User: What surface does this minibinder cover on its target, an Arf-GAP domain-containing protein from Euteleosteomorpha?

Target: MASPERNKKILLEMVKQPSNDHCADCGAPEPDWASYKLGVFVCVNCSGTHRDLPAISRIKSIRLDFWDDSLVEFMKTRGNAAANAFYEKCVPLFYYRPQEKDCVVLKDQWIRAKYERREFTGESNSLQQGYSSGLYEGILWKKGKDNKQFLKRRFLLSETDFTLRYFTKEDVSWLKCRRHFS

Starting binder: MEREERRREYREAYRILAERIREGIKEGVSPRDLIRLLAQILYLREEYGHKEVFEEVFDVYKEILASRQ

Predicted starting complex, target first:
Amino acid sequence: MASPERNKKILLEMVKQPSNDHCADCGAPEPDWASYKLGVFVCVNCSGTHRDLPAISRIKSIRLDFWDDSLVEFMKTRGNAAANAFYEKCVPLFYYRPQEKDCVVLKDQWIRAKYERREFTGESNSLQQGYSSGLYEGILWKKGKDNKQFLKRRFLLSETDFTLRYFTKEDVSWLKCRRHFS
Amino acid sequence: MEREERRREYREAYRILAERIREGIKEGVSPRDLIRLLAQILYLREEYGHKEVFEEVFDVYKEILASRQ
């Protein structure tokens, strides 16, 4: 029974290396989880978001799950440094990256931008690049005309002319913007 | 209880990002990059904190516009 014990020992040695001893996503120390599809070591909180993305990431506990030889060999060819060199190649200077103590909402946003949308790899893919289009859509709640209740509104933010626009329920097309801010 | 926790976490996320934008203004970050930070706020999935989120977004947006001077 040397193979399972050896495999666990190899992974525990890998995670202690300076390049792997903090979560690839939020920087939390001593990660206990690994994605055997992405090749990264992550903390328990970030592992939750990875589990929500099974098409992209597959998570195992370093200590509690079985690791066969092929998965360990894959992890040996990867690691946090190699993965982040690819997935974090072009992170804008002021993009807010989550820290260990930050709420799960910011960690979820970061992990989805990094791995699901590949926002920061430098690849050209207009369908999956959330920050390259120059036009950004969101949903906010705004007081209605009467100031009596809040209504859900779609907002459009343009980095080319710095406008923030919103659409009322009477708009069925983005071409018929009712109001804007500039 | 769990719904209340998610509301607080969304509110905290908006606060953190807005503060990051204000720090960026002080550091001289380009207005275009500041708009991308504001877009990060717009991309948060919003379920609970609708009233406060709009006010903060609009205030920060105006601060970005003023920083272009």
């Amino acid at each position: 029974m040397a193979s399972p014990e050896r495999n666990k020992k190899i992974l525990l040695e890998m995670v202690k290396q300076p390049s792997n001893d903090h979560c690839a996503d939020c920087g939390a120390p001593e990660p206990d989880w690994a994605s055997y599809k992405l090749g990264v070591f992550v903390c328990v909180n970030c592992s939750g978001t990875h589990r929500d993305l099974p098409a992209i990431s597959r998570i195992k506990s370093i200590r509690l799950d079985f690791w066969d030889d092929s998965l360990v060999e894959f992890m040996k060819t990867r690691g946090n440094a190699a993965a982040n060199a690819f997935y974090e190649k072009c992170v804008p200077l002021f993009y807010y990256r989550p820290q260990e103590k930050d709420c799960v909402v910011l960690k979820d946003q970061w992990i989805r931008a990094k791995y699901e949308r590949r926002e920061f790899t430098g690849e050209s893919n207009s369908l999956q690049q959330g920050y390259s289009s120059g036009l950004y859509e969101g949903i906010l709640w705004k007081k209605g005309k009467d100031n009596k209740q809040f209504l859900k509104r779609r907002f459009l933010l343009s980095e080319t002319d710095f406008t923030l626009r919103y659409f009322t329920k009477e708009d069925v097309s983005w071409l018929k913007c009712r109001r804007h801010f500039s | 209880m769990e719904r209340e926790e998610r509301r607080r976490e969304y509110r905290e996320a908006y606060r953190i990002l807005a503060e990051r934008i204000r720090e960026g203004i002080k550091e001289g970050v380009s207005p275009r990059d500041l708009i991308r930070l504001l877009a990060q706020i717009l991309y948060l999935r919003e379920e609970y904190g609708h009233k406060e989120v709009f006010e903060e977004v609009f205030d920060v947006y105006k601060e970005i516009l003023a920083s272009r001077q």

Model: Its three helices cover a helical patch with an adjoining aromatic loop, and a largely hydrophobic face of the target's strands. All structures and binding outcomes here come from evaluating computer models, and none is measured. Each round mutates the best design so far, called the reference, and is compared with it.

User: Does E9Q help or hurt?

Model: Neither, by prediction, so it is not kept. In binder helix 1, glutamate rests against target C103. The uncharged glutamine also reaches target V105 and hydrogen-bonds to the backbone of V104, but the binder loses some packing elsewhere.

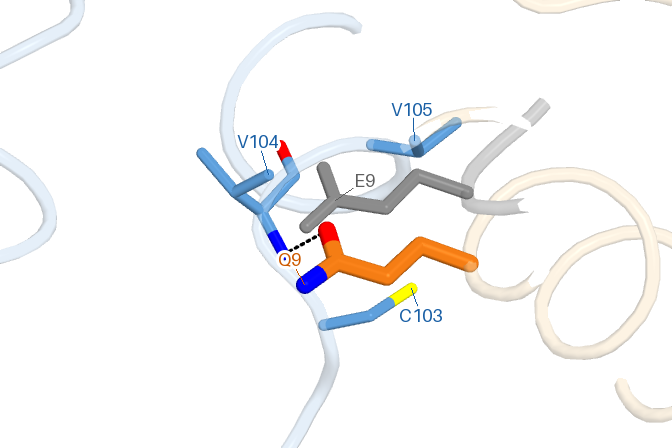
E9Q beside target C103, V104 and V105, with the old side chain gray, the new one orange and target residues blue. The close-ups each come from a single predicted structure, whose polar contacts are dashed; only those that persist from model to model count as bonds in the text.

User: Is binding diminished in the Y48R variant?

Model: No, predicted binding is undiminished, and the reference stays. Neither tyrosine nor arginine makes lasting contact with the target from this binder loop, which may explain the indifference.

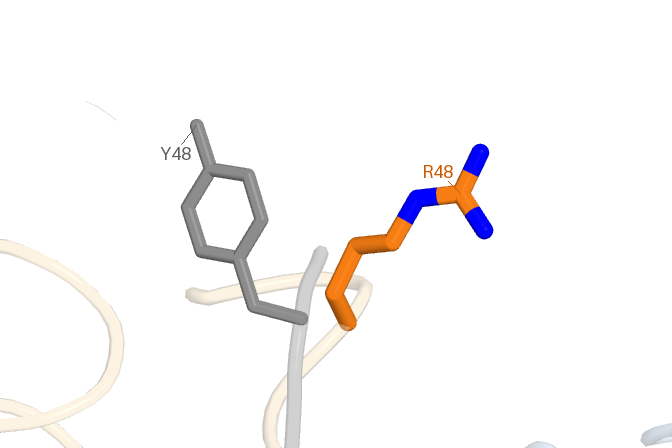
Y48R, with no target residue near enough to draw.

User: Is L42A tolerated without loss of affinity?

Model: No, predicted affinity is lost. Leucine in binder helix 2 lies against target L140 and L157, whereas alanine contacts F155 instead. A methyl group is probably too small to cover this hydrophobic part of the strands.

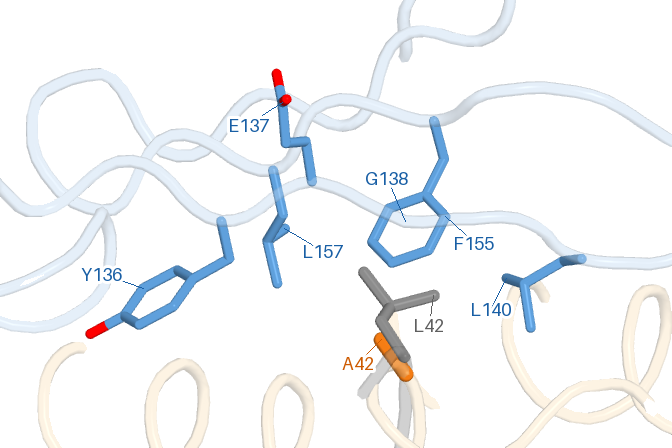
L42A among target L140, F155 and L157.

User: Does E12M+R20I help or hurt?

Model: It hurts badly in the predictions. In binder helix 1, position 12 has little contact either way, while isoleucine at 20 keeps target Y96 but loses the arginine's contact with F94. The binder shifts, and its Q40 loses its hydrogen bonds to target Q109. Shorter reach along the aromatic loop may matter, but neither mutation is isolated.

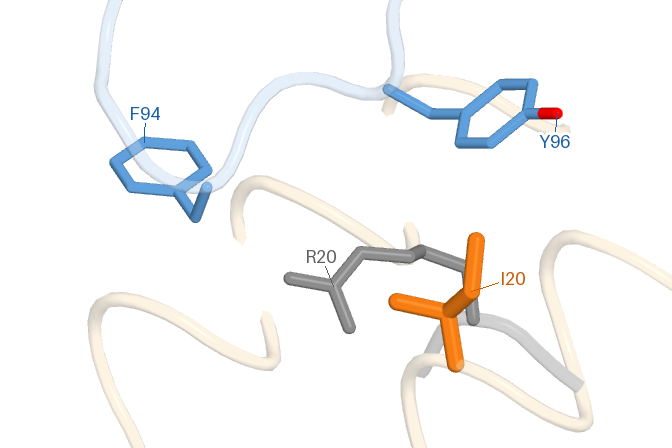
R20I beside target F94 and Y96.

User: Is binding diminished with E9Q+Y43Q?

Model: No, predicted binding is enhanced, and both mutations enter the reference. Binder Q9 again bonds to the backbone of target V104. In helix 2, tyrosine 43 lies against target Y131 and Y136 and bonds to the G130 backbone, while glutamine only grazes that area. Since E9Q alone is neutral, Y43Q seems to make the difference, at least alongside Q9, though its sparser contacts do not explain why.

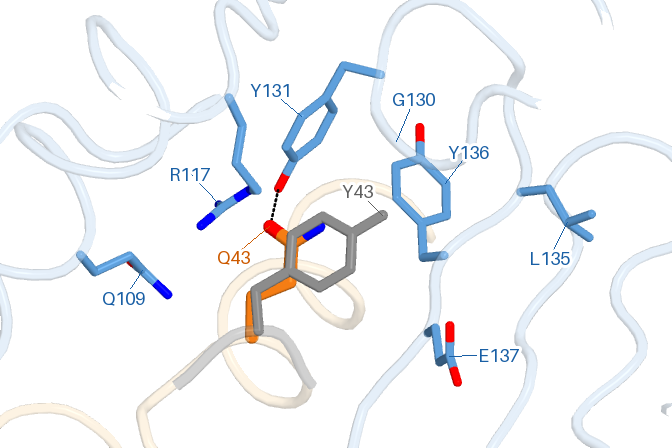
Y43Q near target G130, Y131, Y136 and E137.

User: Is A13K+K51R tolerated?

Model: No, modelled affinity falls sharply. Alanine in binder helix 1 nestles against target V105 and L106; lysine loses V105 and hydrogen-bonds to Q109, which loses its bond to the binder's Q40 backbone. At loop position 51, arginine keeps target F150 but loses W141. Crowding at 13 is plausible, although either mutation could be responsible.

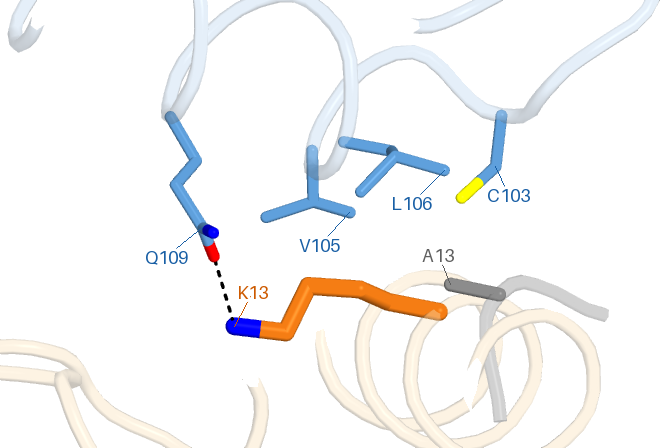
A13K beside target V105, L106 and Q109.

User: Does Y61F+L65K help or hurt?

Model: Neither, as computed, so the reference stands. Removing the hydroxyl at 61 in binder helix 3 ends hydrogen bonding to the backbone of target F162 and L164, but the ring packs more broadly. Lysine 65 retains target F162 and bonds to the S182 backbone. These exchanges may balance.

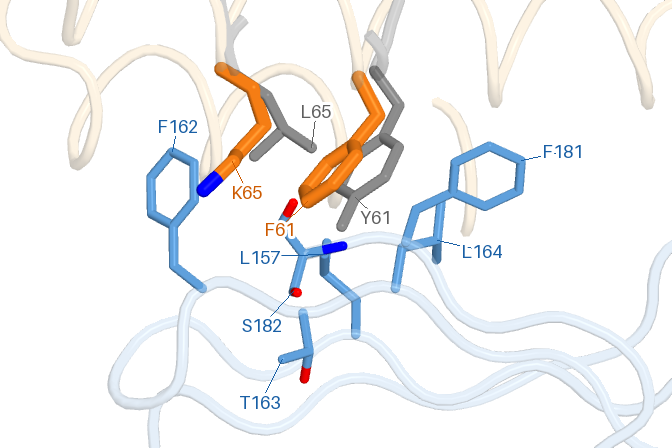
Y61F+L65K near target L157, F162, L164 and S182.

User: Is binding diminished in the Y10L+R68Q variant?

Model: Yes, predicted binding is diminished. Tyrosine in binder helix 1 brushes target V105 and L140, and leucine only V105. Loop position 68 touches target F162 either way. Binder R20 also loses its bond to the target F94 backbone, but these modest changes do not identify a cause.

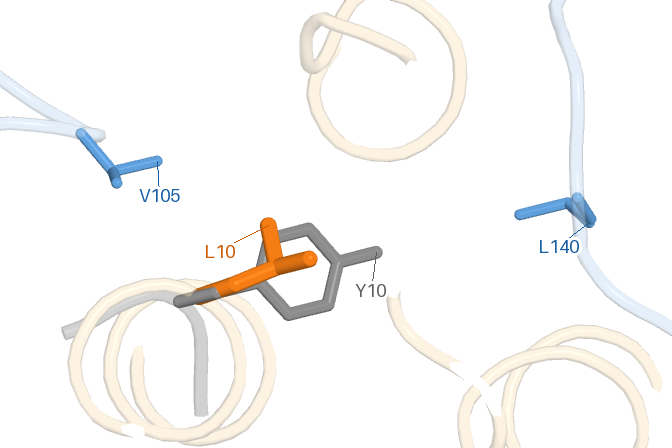
Y10L near target V105 and L140.

User: Is Q40N+R68K tolerated without loss of affinity?

Model: No, a large loss is predicted. Glutamine 40 in binder helix 2 fits against target Y95, Y96 and Q109, hydrogen-bonding to Q109 and the Y96 backbone. Asparagine, a carbon shorter, touches and bonds to Y95 alone. Lysine 68 preserves contact with target F162, so the broken network at 40 is the likelier cause, though unproven.

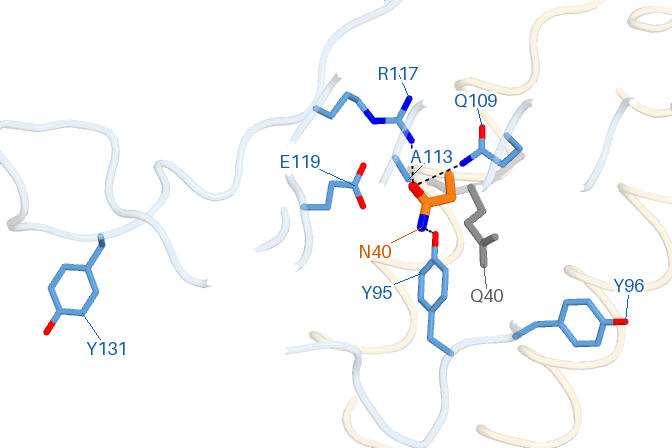
Q40N among target Y95, Y96 and Q109.

User: Does A13Y+E46F help or hurt?

Model: It is predicted to hurt greatly. Tyrosine 13 extends to target Q109, while binder Q40 loses its packing and side-chain bond there. In the binder loop, phenylalanine 46 keeps target I139 but cannot form the glutamate's salt bridge to K152. Bulk at 13 again accompanies a disturbed Q40, suggesting crowding, but the two effects cannot be separated.

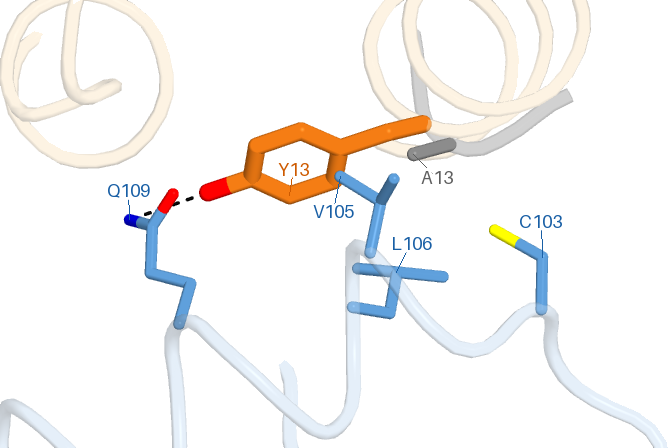
A13Y against target V105, L106 and Q109.

User: Is binding diminished by L65K alone?

Model: No, it is undiminished in the model, and the reference is unchanged. Lysine contacts target F181 in place of the leucine's F162. Its long hydrocarbon stem may be an adequate substitute beside aromatic rings.

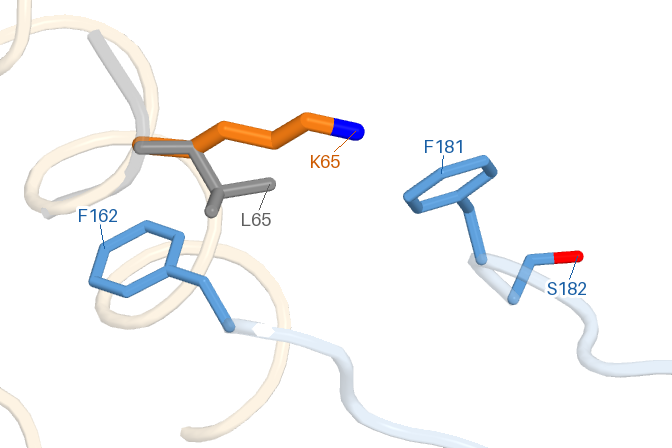
L65K near target F162, F181 and S182.

User: Is Q40E tolerated?

Model: No, computed affinity drops. Glutamate keeps target Y95 and Q109 as neighbours, and its backbone still bonds to Q109, but the side-chain hydrogen bonds and the Y96 contact disappear. It has glutamine's length but cannot donate a hydrogen bond, so the amide itself appears to matter.

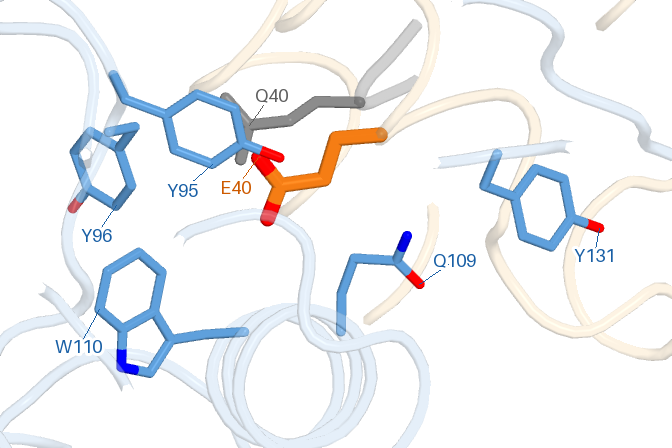
Q40E among target Y95, Y96 and Q109.

User: Does E46S help or hurt?

Model: It helps, by prediction, and joins the reference. The binder loop gives up the glutamate's contact with target I139 and salt bridge to K152, while the serine's backbone hydrogen-bonds to target W141. Among other rearrangements, binder R6 replaces R45 in pairing with target D108, and binder Y14 reaches target L140. A small residue may let the loop settle better against the strand.

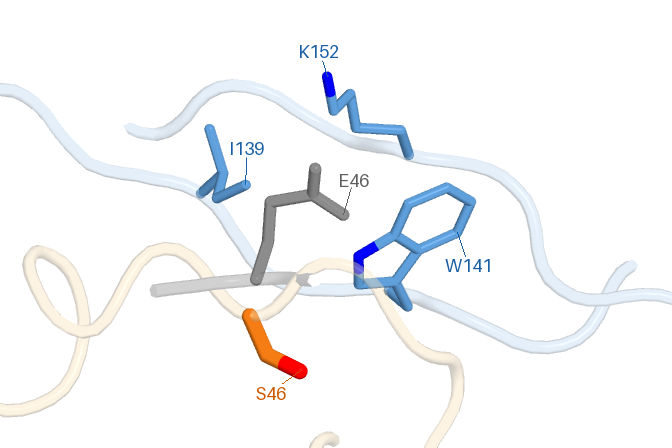
E46S beside target I139, W141 and K152.

User: Is binding diminished with Y48R+Y61F?

Model: Yes, modelled binding is diminished. Arginine 48 leans on target W141 and F150, where tyrosine only skims W141. Phenylalanine 61 again trades hydrogen bonds to the target backbone for packing. Binder R45 takes target D108 back from binder R6 but approaches target R112, a possible repulsion. This round alone cannot assign the loss to either mutation.

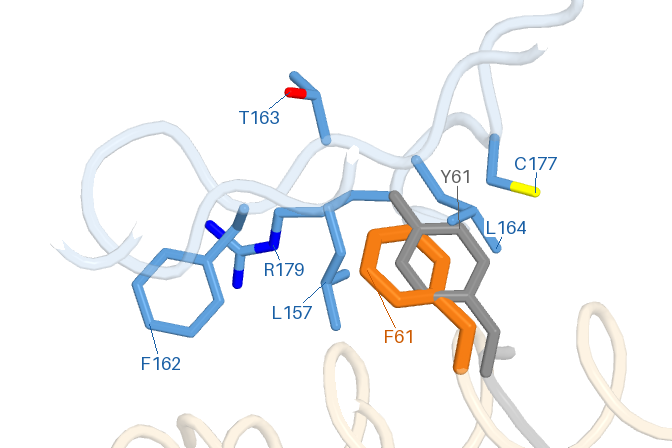
Y61F among target L157, F162, T163 and L164.

User: Is D33L+L44A tolerated without loss of affinity?

Model: No, affinity is expected to fall. Both sit in binder helix 2. Position 33 exchanges target F94 for P92, and alanine 44 scarcely reaches target Q109, which leucine covers. The binder's Q40 backbone also loses its bond to Q109. Weaker support at either site could contribute.

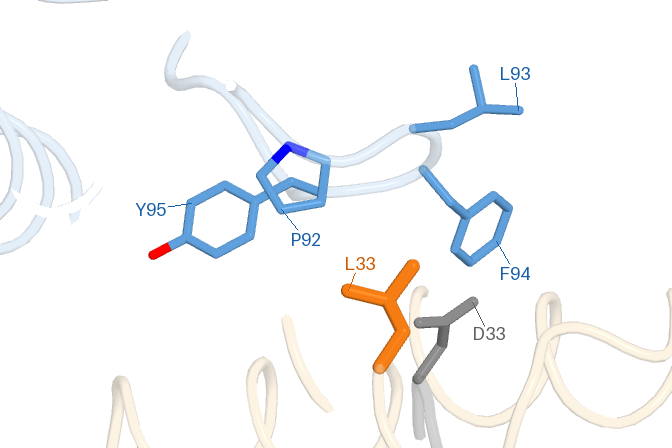
D33L near target P92 and F94.

User: Does F54Y help or hurt?

Model: Neither, in the predictions, so phenylalanine stays. From binder helix 3, both rings contact target L140, K142 and F155. The shared ring probably does the work, with room for a hydroxyl.

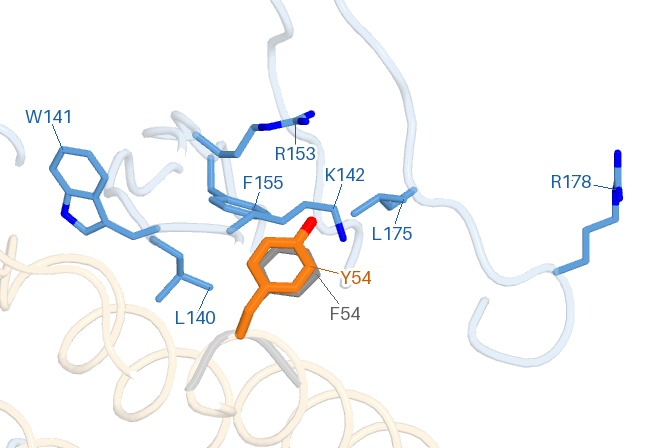
F54Y against target L140, K142 and F155.

User: Is binding diminished by Y48R on the current reference?

Model: Yes, predicted binding is diminished, unlike on the starting design. Tyrosine's light touch on target W141 goes, and arginine finds no stable partner. Binder Y10 and Y14 lose target V105 and L140, and binder R36 loses its bond to target Y136. The loop's new seating may make it more sensitive, and Y48R could by itself account for the loss with Y48R+Y61F.

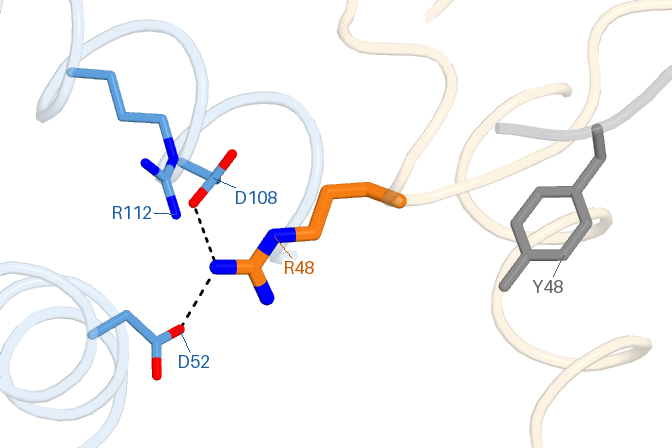
Y48R, with the old binder laid onto the new pose, near target D52, D108 and R112.

User: Is A13T+R36F tolerated?

Model: No, predicted affinity falls steeply. Threonine 13 keeps target L106, but binder I16 loses it. In helix 2, arginine 36 hydrogen-bonds to target Y136 and forms a salt bridge with E159; phenylalanine offers only packing, against those residues, P92 and Y131. Lost polar pairing, a branched residue at 13, or both may be responsible.

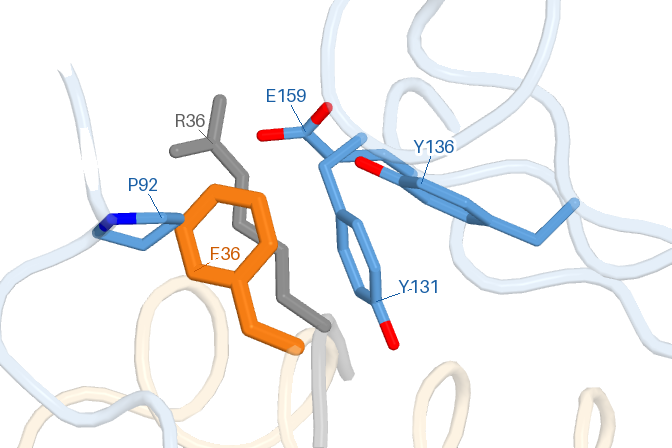
R36F among target P92, Y131, Y136 and E159.

User: Which design comes out best overall?

Model: E9Q+Y43Q+E46S, which is predicted to bind far better than the start, with a confidently modelled interface. Its Q43 and R45 hydrogen-bond to the backbone of target E137, and its L42 pairs backbone to backbone with target I139.

Final binder: MEREERRRQYREAYRILAERIREGIKEGVSPRDLIRLLAQILQLRSEYGHKEVFEEVFDVYKEILASRQ

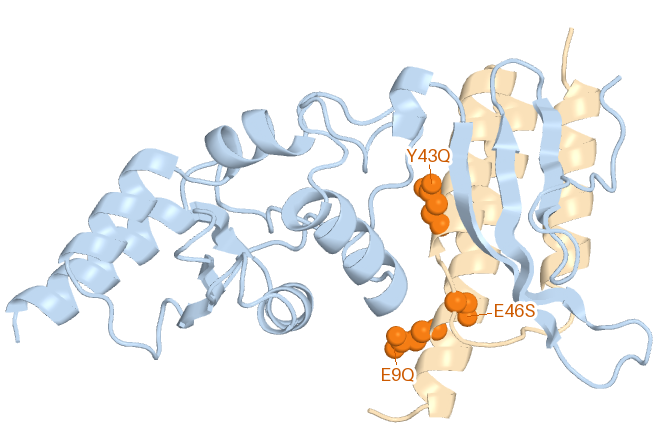
The whole final complex, with the target pale blue, the binder pale orange and the side chains of E9Q+Y43Q+E46S as orange spheres.

User: What does this target want from a binder?

Model: The predictions favor glutamine at binder position 40, bridging target Y96 and Q109, and a substantial hydrophobic side chain such as leucine at 42, covering target L140 and L157. Along the strand, they favor glutamine at 43, tried only with glutamine at 9, and serine over glutamate at 46, even at the cost of a salt bridge. Helix 3 is more permissive, accepting phenylalanine or tyrosine at 54 and leucine or lysine at 65.

They also favor keeping the binder's small A13 against target L106, its long R20 beside the aromatic loop, its R36 opposite target E159 and its L44 over target Q109, although that evidence comes only from paired mutations. The single changes they argue against are an acid at 40, trimming 42 to alanine, and arginine at 48 in the improved binder.